# Side-chain edits in a minibinder against a Bacillales coiled-coil protein

The starting design was a 94-residue minibinder whose two helices, joined by a loop, lay along a helical stretch of its target, a t-SNARE coiled-coil homology domain-containing protein from Bacillales. Nothing was measured in the laboratory; all structures and binding effects were computed.

Target sequence: MSDETKEILNAVLHRLDALDANVAGVQNDVTSLKTEINQFRSETNQRFDHMDRQLRLFDSDTDMLNKKVAEHDRDINRLKQVNGI

Starting binder sequence: SIPLLLKTWDQANAAADDVQKAFKNFQKKVAEKRANPPESDDEDLSMKEGVLKVKKKFGKKAKAGTKAAKDTIKAIKKFWGLYDKAKKIIKELS

Here is the predicted structure of the unmutated complex.
């Protein structure tokens, strides 16, 4: 076997060993990434949903208070009319 | 040719390193989001305005994590593309 052929075979064998290890590493990273992306998405969506719900509760409370103020104003005016105030 | 195969394998091995780097960066961004939640409310803001500011700050951190995930997926696709190219060259040599 020529010296050039031995050099090429050694280069191929060295790179094959490195590639096999890297394929295994990438496969592991893909598996972990699938799990971690789903967790990240779920946690992110849950926190946005919580904050959006808080904002809707604030809006609902404000609407209810505005309605109660309007009711009280009408009641006060009615009491003034009845009592001559 | 054999030189093309060796070059393609070197590119595939470098891309595998890029996958690991991108994945570690994604894990870092996720950990930063969990460890440093946007809790700081500006003083003198109403409760509603405080929630809106937290939502905006959290959205920026969530966007950074999403970009890091996309970058990792892109690096994985590049690796598998180079891996498939190397397999094709091996078939042509066999």
């Amino acid at each position: 076997m020529s010296d050039e052929t031995k050099e090429i075979l050694n280069a191929v064998l060295h790179r094959l060993d490195a590639l096999d290890a890297n394929v295994a590493g990438v496969q592991n990273d893909v598996t972990s990434l699938k799990t971690e992306i789903n967790q990240f998405r779920s946690e992110t969506n849950q926190r946005f949903d919580h904050m959006d719900r808080q904002l809707r509760l604030f809006d609902s409370d404000t609407d209810m208070l505005n309605k109660k103020v309007a009711e009280h104003d009408r009641d006060i005016n009615r009491l003034k009319q009845v009592n001559g105030i | 040719s054999i030189p093309l195969l060796l070059k393609t394998w070197d590119q595939a091995n470098a891309a595998a390193d890029d996958v690991q780097k991108a994945f570690k960066n994604f894990q870092k961004k996720v950990a930063e989001k969990r460890a440093n939640p946007p809790e700081s409310d500006d003083e003198d803001l109403s409760m509603k305005e405080g929630v809106l500011k937290v939502k905006k700050k959290f959205g920026k951190k969530a966007k950074a994590g999403t970009k890091a995930a996309k970058d990792t997926i892109k690096a994985i696709k590049k690796f598998w593309g180079l891996y498939d190219k190397a397999k094709k060259i091996i078939k042509e040599l066999s």

The binder's first helix ran from target Arg15 to Thr44, presenting Trp9, Phe23 and Phe26 and forming salt bridges through Asp10 and Arg34. Its second helix ran back along a largely nonpolar strip, from target Phe58 to Leu19. Each round edited the best binder so far, called the template.

## 1. Phe26→Ile + Ala62→His

Phe26→Ile + Ala62→His was predicted to diminish binding sharply, and the variant could not be placed reliably. In the first helix, Phe26 had covered target Leu33, Glu36 and Ile37; in the second, Ala62 had grazed target Phe40, Thr44 and Phe48. Lost aromatic surface, crowding by histidine, or both may have been responsible.

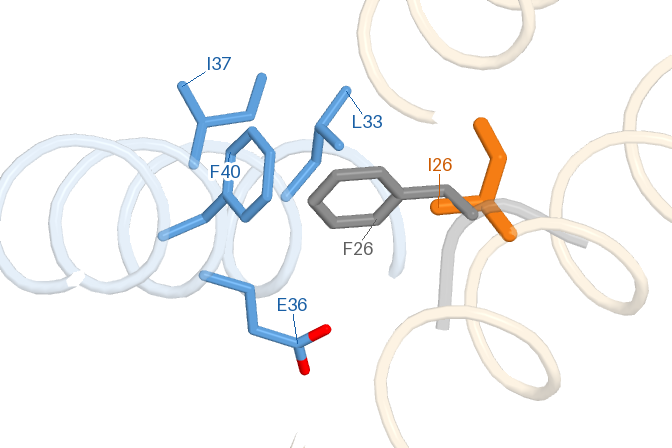
Phe26→Ile near target Leu33, Glu36, Ile37 and Phe40, with the old side chain gray, the new one orange and target residues blue. Here and below, any dashes link polar atoms that lie close in one sampled model; the description keeps to bonds found in a majority of the models.

## 2. Phe23→Val

With Phe23→Val, the modelled interaction became much weaker. The ring, midway along the first helix, had spanned target Asp29, Ser32, Leu33 and Glu36. No dependable complex emerged with valine, which is also nonpolar but was probably too short to cover that patch.

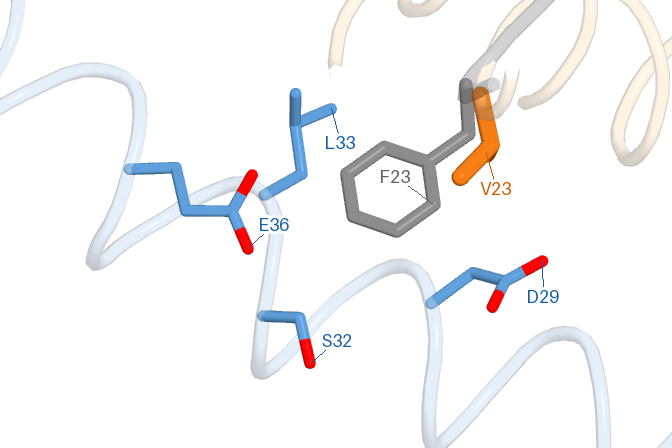
Phe23→Val beside target Asp29, Ser32, Leu33 and Glu36.

## 3. Asn13→Tyr + Phe79→Met

The Asn13→Tyr + Phe79→Met variant was predicted to bind far more weakly, and its placement was uncertain. Binder Asn13 had hydrogen-bonded to target Asn22, while Phe79, on the second helix, had rested against target Val23 and Val26. Bulky tyrosine may have disrupted the bond, or flexible methionine loosened the packing.

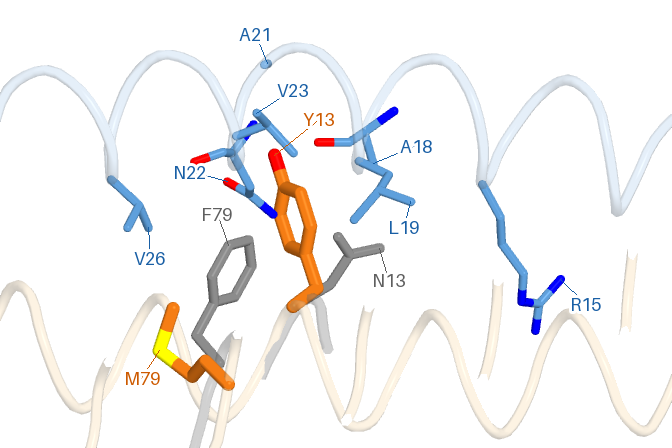
Asn13→Tyr + Phe79→Met around target Leu19, Asn22, Val23 and Val26.

## 4. Leu6→Phe + Thr66→Val

Leu6→Phe + Thr66→Val greatly diminished predicted binding and left no trustworthy arrangement. Leu6, near the binder's amino terminus, had leaned on target Arg15, and second-helix Thr66 had only brushed target Phe40. A rigid ring may have fitted poorly at position 6, but neither edit was tried alone.

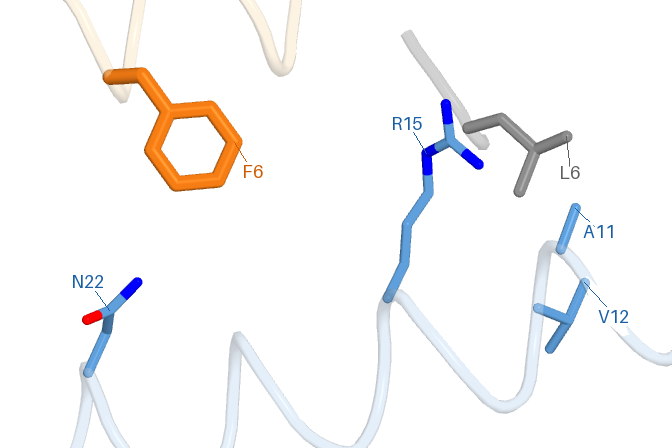
Leu6→Phe near target Ala11, Val12 and Arg15.

## 5. Val19→Lys + Lys48→Arg

After Val19→Lys + Lys48→Arg, the modelled interaction was far weaker and its geometry unresolved. Binder Val19 had touched target Val26; binder Lys48 had lain across target Leu55 and Phe58 and paired with Asp59. Arginine preserved the charge at 48, so a new charge at nonpolar position 19 was the likelier, though unproven, cause.

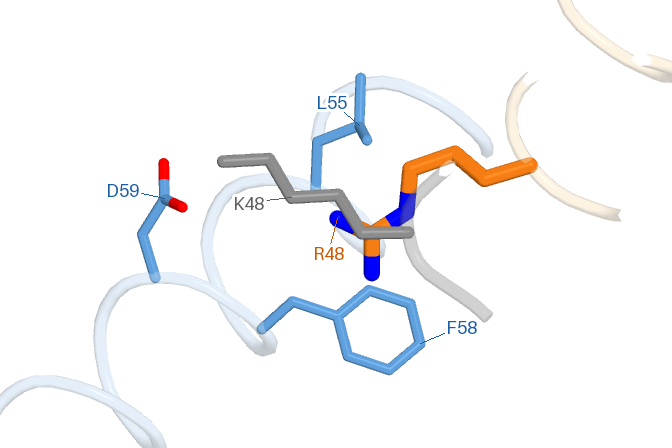
Lys48→Arg beside target Leu55, Phe58 and Asp59.

## 6. Val51→Asp

Val51→Asp was predicted to diminish binding severely. This second-helix valine had nestled against target Met51 and Leu55. The variant had no reliable fit, plausibly because burying a carboxylate among nonpolar side chains strips away its water without supplying a partner.

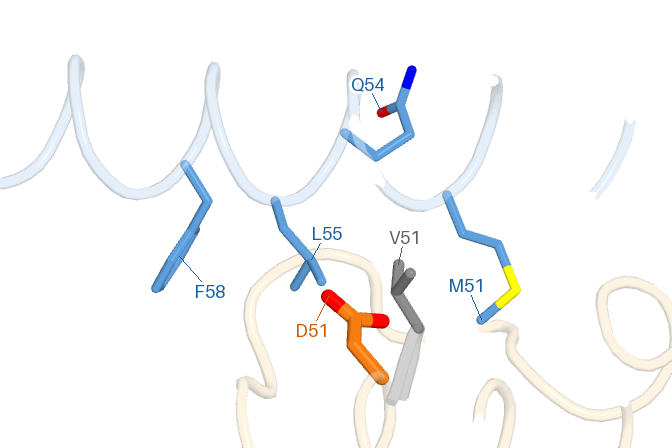
Val51→Asp among target Met51, Gln54, Leu55 and Phe58.

## 7. Trp9→Leu + Thr66→Ala

The Trp9→Leu + Thr66→Ala variant was predicted to bind far more tightly and became the template. In the first helix, Leu9 kept tryptophan's contacts with target Arg15 and Leu16 but not Leu19. Binder Asn13 now packed against target Leu19 and hydrogen-bonded to the backbone of Arg15 and Leu19, while binder Val51 lost target Met51. Ala66, like threonine, skimmed target Phe40.

Smaller side chains may have let the helices settle closer to the target, although neither edit could be credited separately.

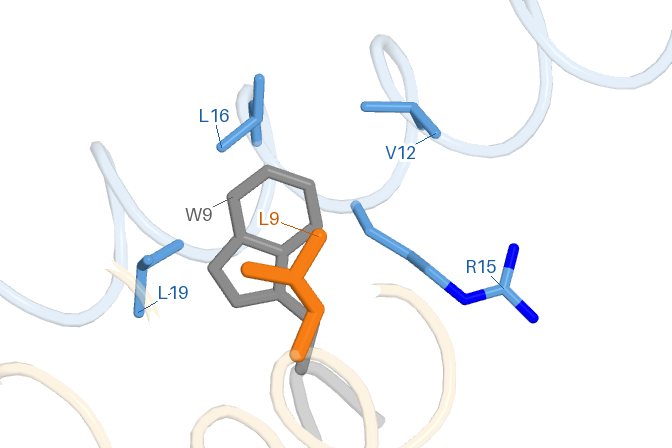
Trp9→Leu beside target Val12, Arg15, Leu16 and Leu19.

## 8. Asp10→Glu

Asp10→Glu made the modelled interaction much weaker than the new template's. First-helix Asp10 had packed against target Arg15 and formed a salt bridge with it. Glutamate held no consistent contact, and the binder sat differently. Since the charge was unchanged, the pairing apparently depended on side-chain length.

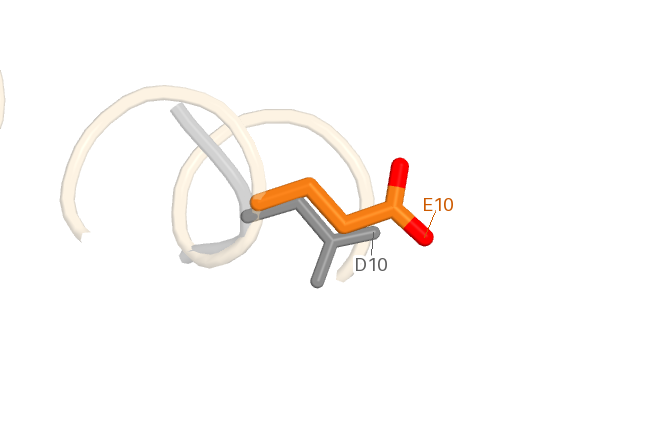
Asp10→Glu, with the template overlaid on the variant's pose and no target residue near enough to draw.

## 9. Val19→His + Gly65→Tyr

Predicted binding diminished steeply with Val19→His + Gly65→Tyr. His19 retained contact with target Val26 and hydrogen-bonded to Asp29. On the second helix, where glycine had scarcely reached target Phe40, Tyr65 packed against it and bonded to the target's Glu36 backbone.

New salt bridges also appeared, but binder Asn13 lost its packing on target Leu19, and binder Phe23 and Gln27 lost target Glu36. The added bulk may have displaced contacts worth more than those it created.

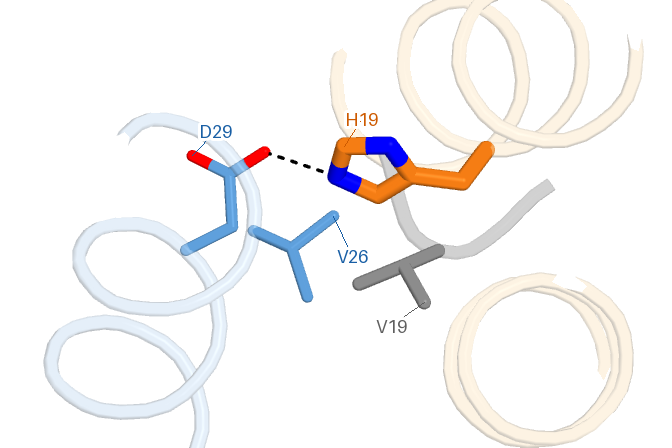
Val19→His next to target Val26 and Asp29.

## 10. Phe26→Arg

The Phe26→Arg variant was predicted to bind much more weakly. Arginine kept target Leu33 and formed a salt bridge with Glu36, but gave up Ile37. Despite some distant gains, binder Phe23 and Gln27 lost target Glu36, and binder Val30 lost target Phe40. An ion pair seemingly could not replace the ring's packing.

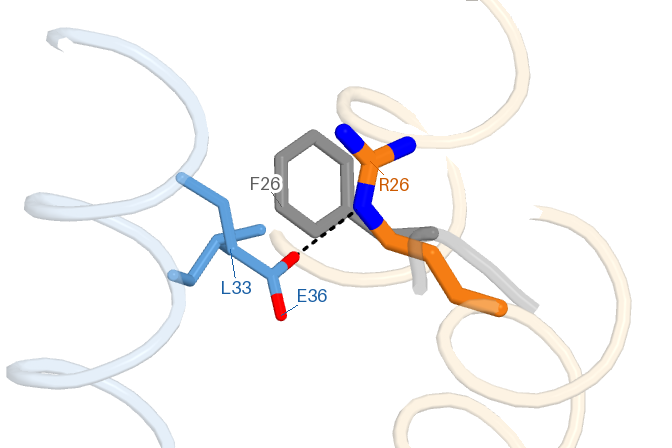
Phe26→Arg beside target Leu33 and Glu36.

## 11. Phe58→Tyr

Binder Phe58→Tyr left predicted binding essentially unchanged and was not kept. Both rings reached from the second helix to target Thr44, Arg47, Phe48 and Met51, suggesting that the hydroxyl was accommodated but added little.

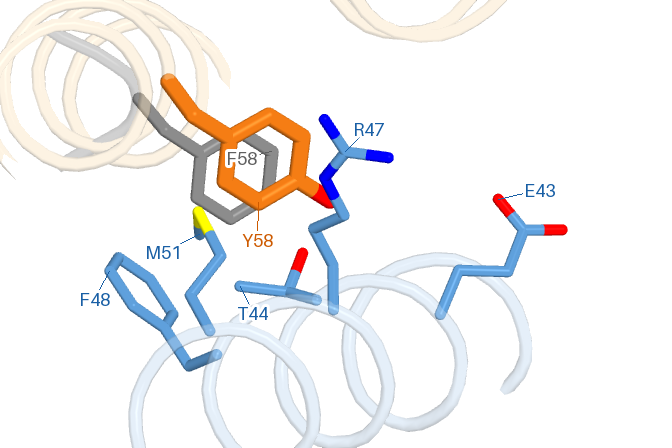
Phe58→Tyr against target Thr44, Arg47, Phe48 and Met51.

## 12. Phe79→Met + Tyr83→Ile

Phe79→Met + Tyr83→Ile weakened the modelled interaction greatly, leaving no credible placement. Both rings, late in the second helix, had covered target Leu19 and Val23, with Phe79 also reaching Val26. Removing them together may have uncovered this patch. Met79 had also featured in round 3, but its own effect was never isolated.

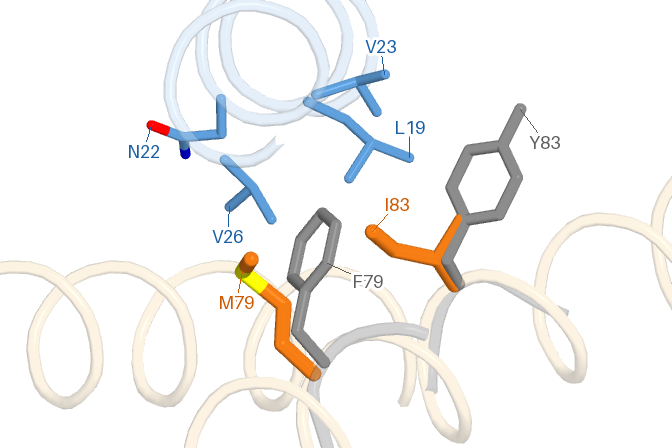
Phe79→Met + Tyr83→Ile near target Leu19, Asn22, Val23 and Val26.

## 13. Ile76→Val

With Ile76→Val, the binder was predicted to bind about as tightly, and the template stood. Either second-helix side chain touched target Val30, so isoleucine's extra carbon appeared dispensable.

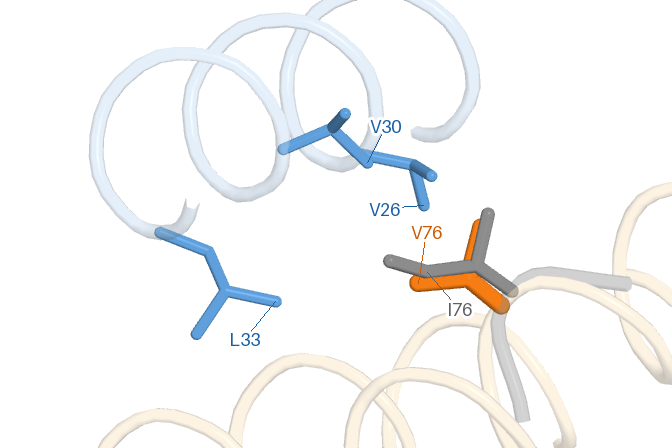
Ile76→Val near target Val26, Val30 and Leu33.

## 14. Ala12→Tyr + Gly65→Phe

Ala12→Tyr + Gly65→Phe was predicted to diminish binding heavily, and no convincing complex resulted. The original residues had made only glancing contact with target Leu19 and Phe40, respectively. As in round 9, there may have been too little room for added rings, although position 65 was never edited alone.

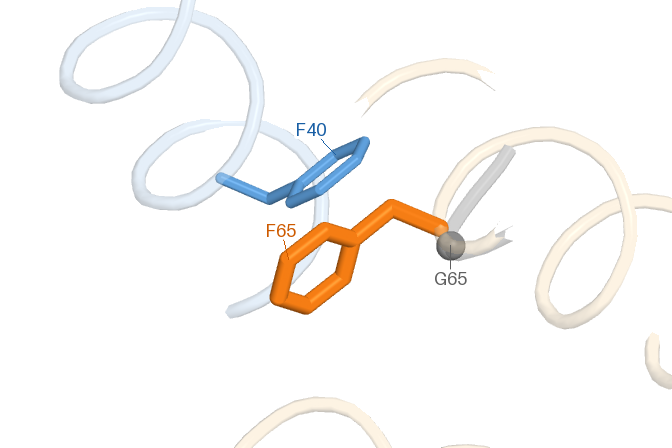
Gly65→Phe beside target Phe40.

## 15. Asn36→Val

Asn36→Val was predicted to boost binding and was carried into the template. The loop asparagine had made no lasting target contact. Afterwards, the backbone of binder Val36 and Pro37 hydrogen-bonded to target Arg47, which lost its salt bridge with binder Glu39. Binder Lys33 gained a salt bridge to target Glu43, and binder Met47 replaced Val51 against target Phe58. Because the loop bonded through its backbone, valine probably acted by altering the loop's shape.

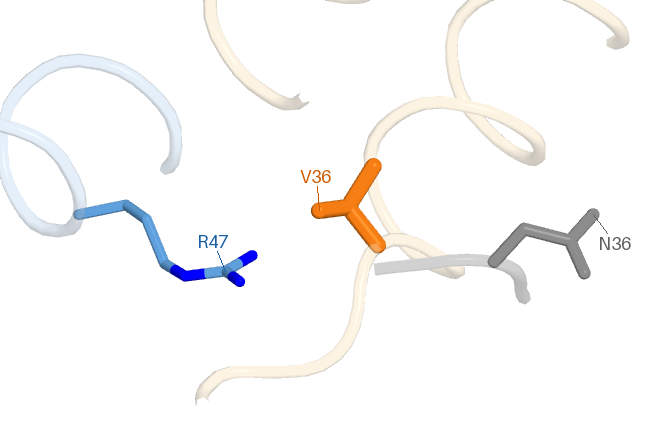
Asn36→Val near target Arg47.

## 16. Phe79→Leu

The modelled interaction held roughly steady with Phe79→Leu, which was not adopted. Leucine kept target Val26 but lost Leu19 and Val23, while binder Ala12 gained contact with target Leu19, perhaps compensating. A ring at position 79 therefore seemed unnecessary in this template.

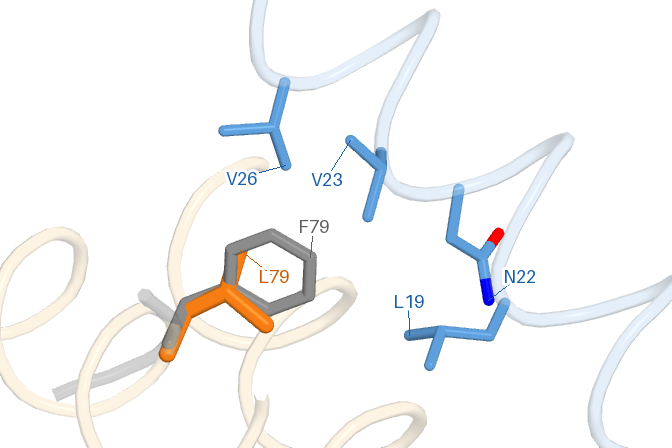
Phe79→Leu near target Leu19, Asn22, Val23 and Val26.

## The final design and what the target favors

The best design was that of round 15, which carried Trp9→Leu + Asn36→Val + Thr66→Ala and was predicted to bind far more tightly than the start.

Final binder sequence: SIPLLLKTLDQANAAADDVQKAFKNFQKKVAEKRAVPPESDDEDLSMKEGVLKVKKKFGKKAKAGAKAAKDTIKAIKKFWGLYDKAKKIIKELS

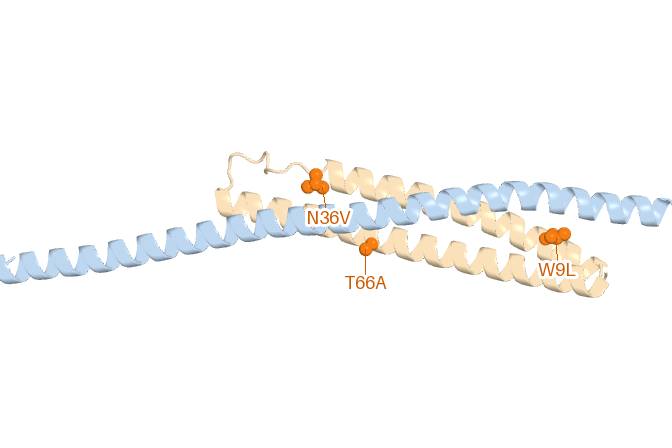
The final complex, with the target pale blue, the binder pale orange and side chains that differ from the start as orange spheres.

The predictions favored continuous nonpolar cover along the target helix. Single edits supported phenylalanine at binder positions 23 and 26, around target Leu33, and a nonpolar residue at 51, facing target Leu55. Binder position 58 accepted phenylalanine or tyrosine, 76 isoleucine or valine, and 79 phenylalanine or leucine. Paired edits, less conclusively, favored the binder's smaller Leu9 and Ala66 and the retention of Leu6, Val19 and Tyr83.

The favored polar contacts were the binder's short Asp10 against target Arg15, its Asn13 against target Asn22 and the nearby backbone, and a Val36 loop offering its own backbone to target Arg47.

The predictions disfavored shrinking binder Phe23, lengthening Asp10 and placing charge at 26 or 51. Bulky side chains at binder positions 12, 62 and 65 also fared poorly, though only tested in pairs. Extra hydrogen bonds and salt bridges did not rescue variants that disturbed the packing around target Glu36.